The target is a DUF177 domain-containing protein from Eubacteriales, possibly a single domain of it. Its binding site combines helices, strand residues and loops, with hydrophobic patches beside a strongly acidic stretch.

Target sequence: MIIDLHELLQEDNGNRSYHLQLEADVFETSTASYKIKDYDLQLSFHNEGKKHISSRCEGFVVLEIPCDRCLEPVDYKIDIDYFKDLDMNKTAEEKIAELDEDYYLEGTSFDTEVLIHNEVLVNLPMKVLCRENCKGICNRCGANLNLGSCKCDDAELDPRMSKILDIFNQFKEV

Starting design, a 79-residue minibinder: GPYTEEEIKHMFRILITLAYNPSKHMAENVADSFGVPPDLREEMDRLMDEILEKEDELTPLQKYDLLLAMLNKIIAAAQ

Backbone model:
């Protein structure tokens, strides 16, 4: 949805508030696609005068993200709390010089989809685990080790090889 | 590392801004602000030439990926 701020700029102490609707049920990055499980997002604007508009986006998005160790899906809540003072007096040169981060704004046109996509992207966790001490999957059979042990180690390992594997796995965790 | 969480988010938002509105002048200001070494600035300049030449062929997400890959090279070179 594109919001035109032109009328708000002409209204002393004017306010606008929007309960955002996401058209897609999937959040896409260059490397991944996550199902959107839930969200509640509100975007508000206030005319501060002198061509300054306060903008705030608040709420959350819940993404289904696979655990980085065992691959089980995790419903991960991403909190959004974004604020920006939009100075409509700035020239393109001033925005460049000040490294202004208003990528969602073209003139008075505010692109809400661009804002939300990139605010979710900026707030994505680097690592997601289903639990703090996730055991992961078995390298041989793919079993989820949080649900129990697999039989791979019982039947096939020389006791000397088992000790070597334990030592190697301890070093790999550093 | 040497950056706060807020500084990191600011860096990402600046790269996103550059992806949506590519500019060699803004890229130079980014390099100055983040202390990019002279040899990596030449690589940045060549990347910006490519992005501007292909502006109609690349999506903002594709441009962001190129800029992020270069940022990762800059971080690695600084260590």
């Amino acid at each position: 949805m594109i919001i035109d701020l032109h009328e708000l700029l002409q209204e002393d102490n004017g306010n606008r508030s929007y309960h955002l609707q996401l058209e897609a049920d999937v959040f896409e990055t260059s490397t991944a696609s996550y199902k959107i499980k839930d969200y509640d997002l509100q975007l508000s604007f206030h005319n501060e005068g002198k061509k300054h508009i306060s903008s705030r986006c608040e709420g959350f998005v819940v993404l289904e993200i696979p655990c980085d160790r065992c691959l089980e899906p995790v419903d991960y809540k991403i909190d959004i709390d974004y604020f920006k003072d939009l100075d409509m007096n700035k020239t393109a040169e001033e925005k460049i010089a000040e490294l202004d981060e208003d990528y969602y704004l073209e003139g008075t046109s505010f692109d809400t989809e661009v804002l939300i996509h990139n605010e979710v992207l900026v707030n994505l966790p680097m690592k997601v685990l289903c639990r703090e001490n996730c055991k992961g999957i078995c390298n041989r059979c793919g079993a989820n080790l949080n649900l129990g042990s697999c039989k791979c180690d019982d039947a096939e390992l020389d006791p000397r090889m088992s000790k070597i594997l334990d030592i190697f796995n301890q070093f790999k965790e550093v | 590392g040497p950056y706060t969480e807020e500084e990191i988010k600011h860096m990402f938002r600046i790269l996103i801004t550059l992806a949506y509105n590519p500019s060699k002048h803004m890229a130079e200001n980014v390099a100055d602000s983040f202390g990019v070494p002279p040899d990596l600035r030449e690589e940045m300049d060549r990347l910006m030439d490519e992005i501007l030449e292909k502006e109609d062929e690349l999506t903002p997400l594709q441009k962001y990926d190129l800029l992020l890959a270069m940022l990762n090279k800059i971080i690695a070179a600084a260590q």

Every structure and binding outcome here comes from computation, not experiment. Each variant edits the working design, meaning the best so far, and is compared with it.

## S23A

The S23A variant is predicted to bind far more weakly than the working design. The binder's Ser23 sits in a loop and only grazes target Ile96, yet with alanine no reliable complex emerges. So slight a contact does not explain the loss.

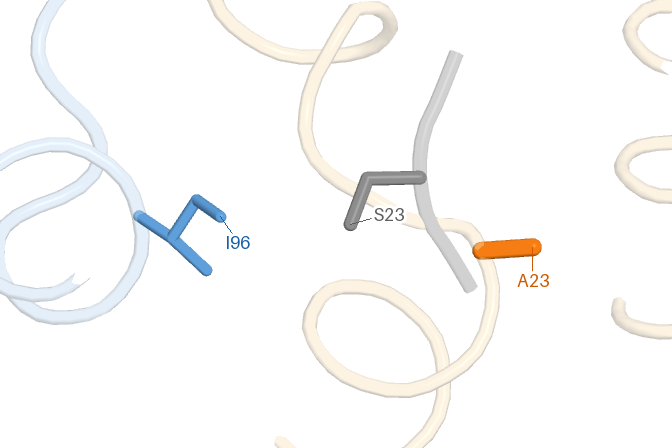
S23A overlaid on the earlier pose near target Ile96, with the old side chain gray, the new one orange and the target blue. The close-ups each come from a single predicted structure, whose polar contacts are dashed; a bond that most other predictions lack is treated as absent in the text.

## K9I

With K9I, predicted binding is greatly diminished. Lys9, in binder helix 1, lies against target Val122 and hydrogen-bonds to Asn123. Isoleucine's side chain cannot form that bond, which may be why this variant has no dependable placement.

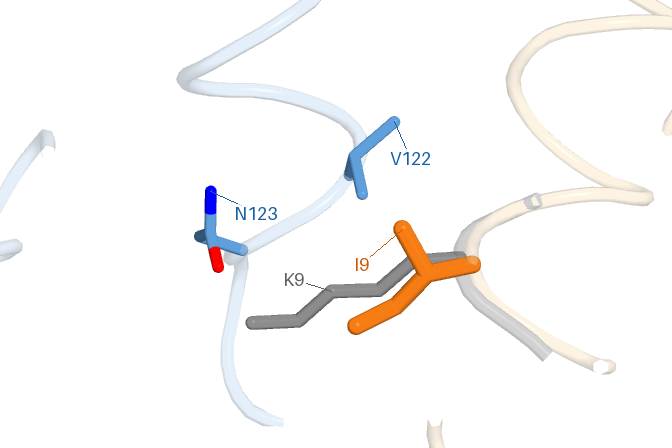
K9I beside target Val122 and Asn123.

## R13A

R13A is expected to lower affinity sharply. Arg13, in binder helix 1, rests against target Tyr82, Glu101 and Val122 and forms salt bridges with Glu101 and Glu119. Alanine gives no convincing complex, plausibly because both reach and charge are gone.

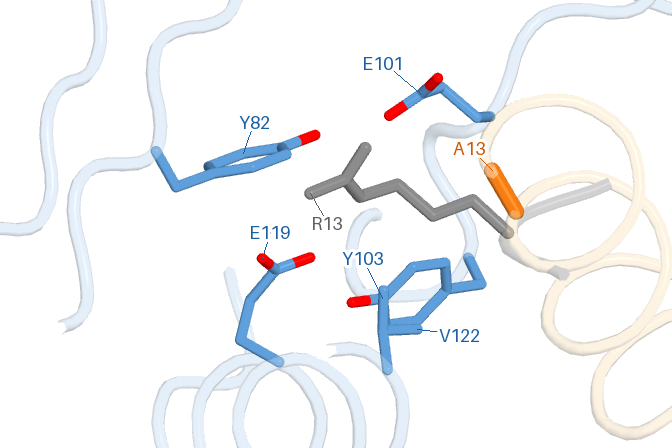
R13A overlaid on the earlier pose, with target Tyr82, Glu101, Glu119 and Val122.

## H25Y

The H25Y variant is about level with the working design in predicted binding. His25, in binder helix 2, leans on target Ile96, which tyrosine only brushes. Binder Thr17 also loses contact with target Tyr103, and binder Asn29 loses its hydrogen bond to the Ile96 backbone, at no evident cost. His25 stays.

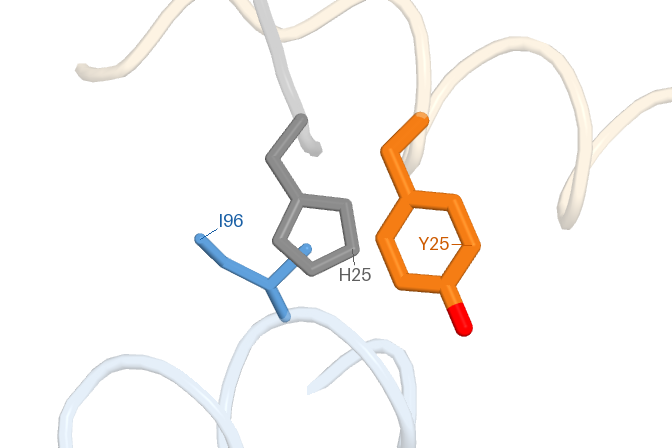
H25Y beside target Ile96.

## R13M

With R13M, modelled binding falls steeply, and the binder cannot be placed with confidence. Methionine is long and flexible but neutral, so length alone seems unable to replace arginine's pairing with the target's glutamates.

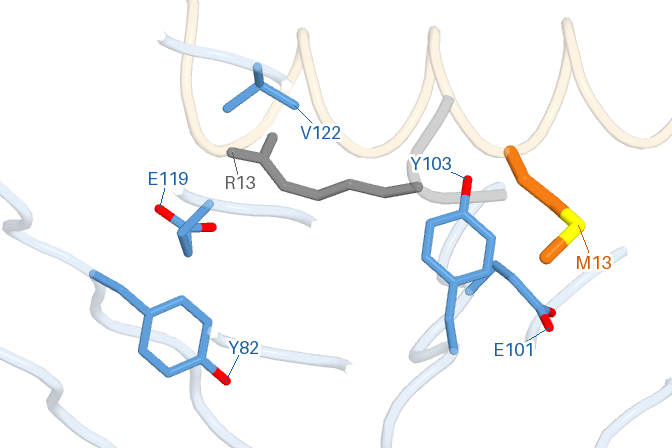
R13M among target Tyr82, Glu101, Glu119 and Val122.

## I14V

I14V is expected to leave affinity essentially intact. Both branched side chains reach target Leu99 from binder helix 1, suggesting that isoleucine's extra carbon matters little. The working design keeps Ile14.

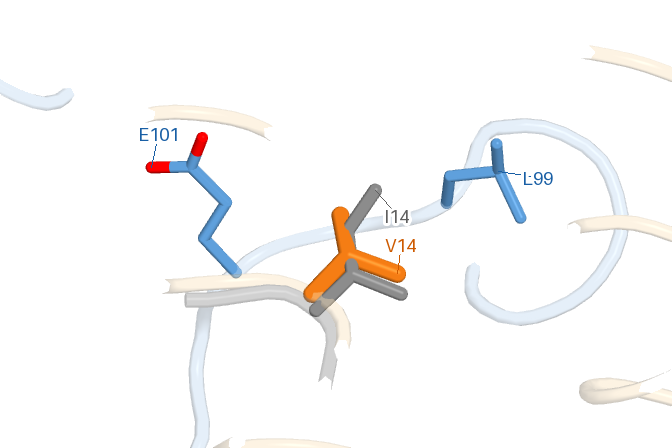
I14V near target Leu99 and Glu101.

## T17E

The T17E variant is predicted to be a far stronger binder and becomes the working design. Like threonine, glutamate at this helix 1 position lies against target Glu101 and Tyr103, but it adds hydrogen bonds to the backbone of Asp102 and Tyr103.

An acid beside an acidic loop looks unpromising, but backbone NH groups can donate hydrogen bonds to a carboxylate even there. These bonds appear to outweigh both the nearby charge of Asp102 and the loss of binder Arg13's salt bridge to Glu101.

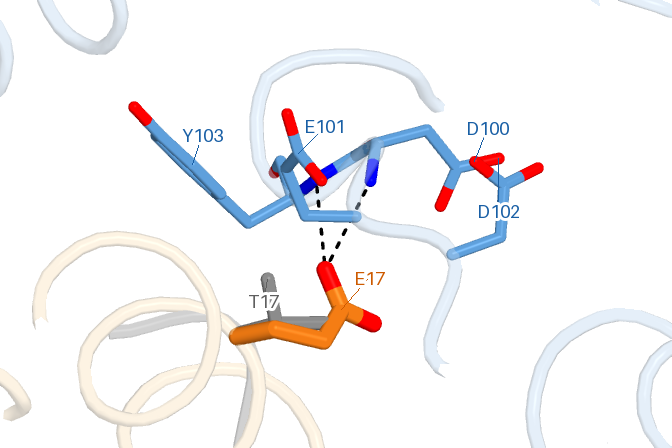
T17E beside target Asp100, Glu101, Asp102 and Tyr103.

## H25K

With H25K, predicted binding is enhanced, and the edit is carried forward. Lysine rests on target Ile96 as histidine did, so the contacts do not explain the gain. Its positive charge may suit the generally acidic site.

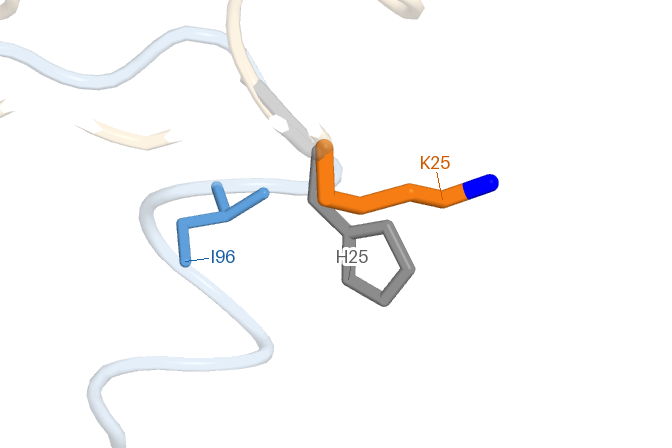
H25K beside target Ile96.

## L61D

L61D is expected to leave affinity about the same. Leu61, in binder helix 4, touches target Thr29 and Ser30, whereas aspartate contacts and hydrogen-bonds to target His117. One interaction seems to compensate for the other, and Leu61 stays.

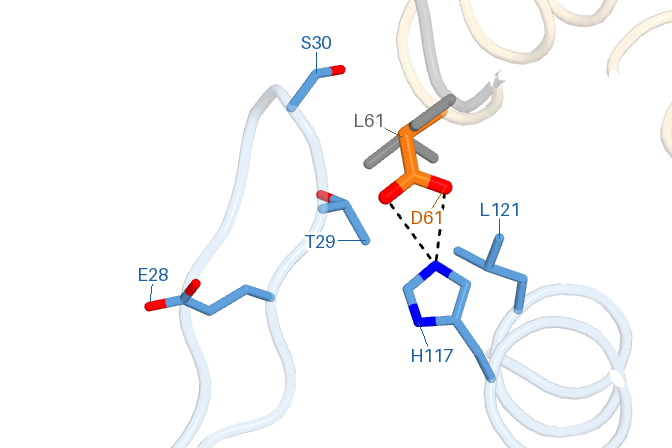
L61D near target Thr29, Ser30 and His117.

## R13W

The R13W variant is a far weaker binder in the predictions, with no reliable bound arrangement. In the working design, Arg13 still forms a salt bridge with target Glu119. Tryptophan cannot, and its bulk may fit poorly.

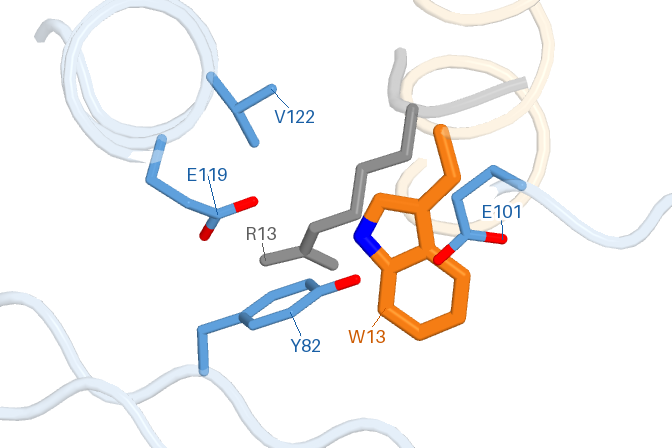
R13W overlaid on the earlier pose, with target Tyr82, Glu101, Glu119 and Val122.

## Y20T

With Y20T, computed binding is diminished. Tyr20, in binder helix 1, lies against target Tyr103 and Val114 and hydrogen-bonds to Asn118. Threonine keeps only the Tyr103 contact, probably because it is too short to reach the others.

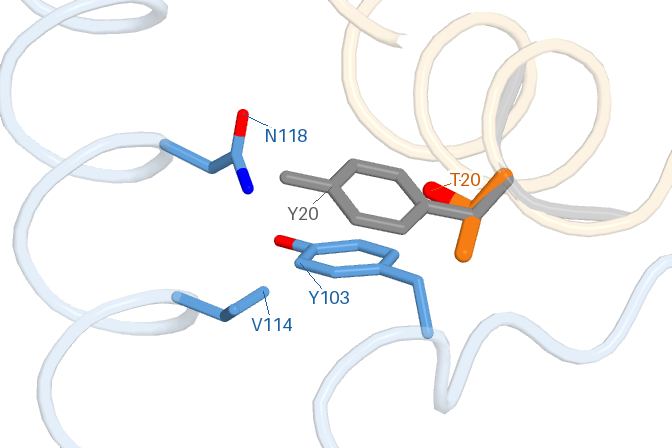
Y20T with target Tyr103, Val114 and Asn118.

## E17Y

E17Y is expected to lower affinity greatly. Tyrosine still touches target Glu101 and Tyr103 but loses the backbone hydrogen bonds, supporting the idea that glutamate's value lies in them. Binder Phe12's contact with target Val122 and binder Tyr20's bond to target Asn118 also disappear, which may add to the cost.

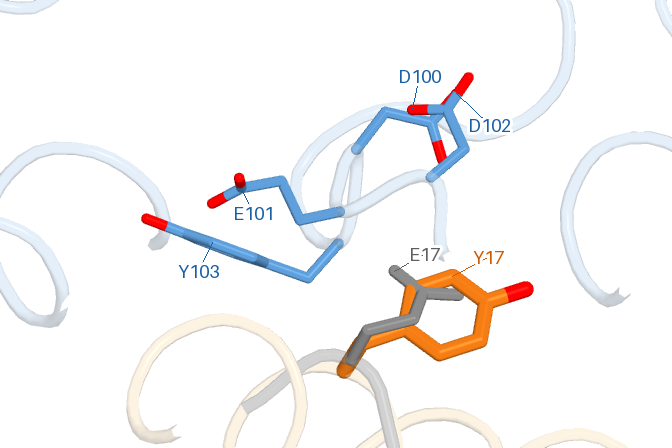
E17Y beside target Asp100, Glu101, Asp102 and Tyr103.

## R13F

The R13F variant is predicted to bind much more weakly than the working design and yields no trustworthy complex. Phenylalanine offers a flat packing surface but no charge for target Glu119, a likely reason it cannot replace arginine.

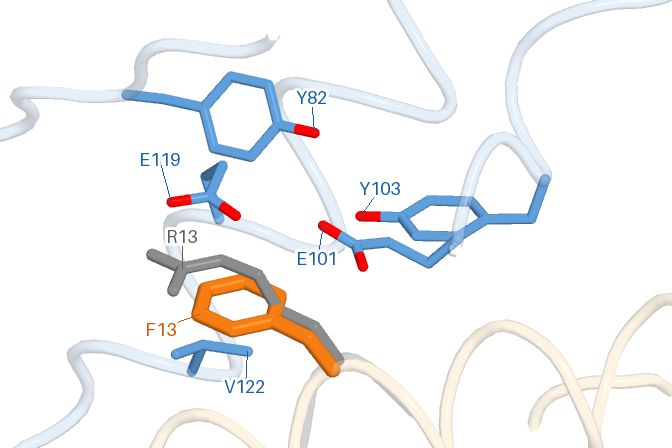
R13F overlaid on the earlier pose, with target Tyr82, Glu101, Glu119 and Val122.

## R13P

With R13P, predicted binding drops sharply, and the binder's placement is uncertain. Proline lacks arginine's reach and charge. It may also distort helix 1, although helix-friendly alanine fares very poorly here too.

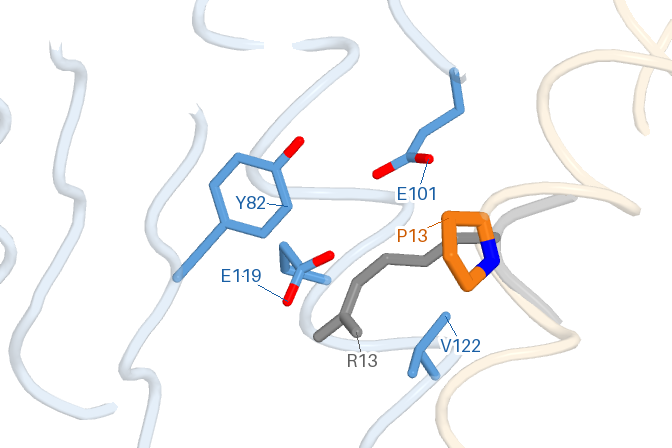
R13P overlaid on the earlier pose, with target Tyr82, Glu101, Glu119 and Val122.

## F12M

F12M is expected to raise affinity, and it joins the working design. Both side chains meet target Val122 from binder helix 1. Flexible methionine may fit more comfortably than a rigid ring, but the contacts alone do not show why.

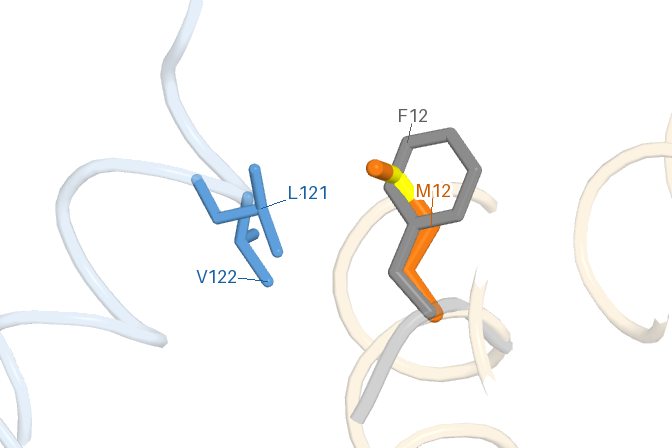
F12M beside target Leu121 and Val122.

## What the target wants

The best design combines T17E, H25K and F12M. It ranks far above the start in predicted binding, and its interface is modelled with confidence.

Final sequence: GPYTEEEIKHMMRILIELAYNPSKKMAENVADSFGVPPDLREEMDRLMDEILEKEDELTPLQKYDLLLAMLNKIIAAAQ

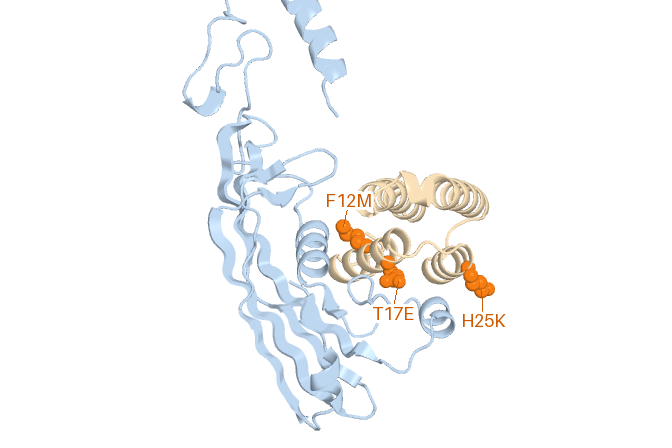
The final complex, with the target pale blue, the binder pale orange and side chains changed from the start as orange spheres.

The predictions favor an interface carried by binder helix 1, with side chains that both pack and make polar bonds. They call for arginine at position 13 to pair with target Glu119, and glutamate at 17 to bond to the backbone of target Asp102 and Tyr103. On either side, they prefer lysine at 9 and tyrosine at 20, reaching target Asn123 and Asn118 respectively.

Around this core, they favor methionine at binder position 12 against target Val122, lysine at 25 against target Ile96 and, for unclear reasons, serine over alanine at 23. Valine at 14 and aspartate at 61 are tolerated. They argue against shortening binder Tyr20 or swapping Lys9, Arg13 or Glu17 for hydrophobic or aromatic residues, since packing alone appears insufficient at those positions.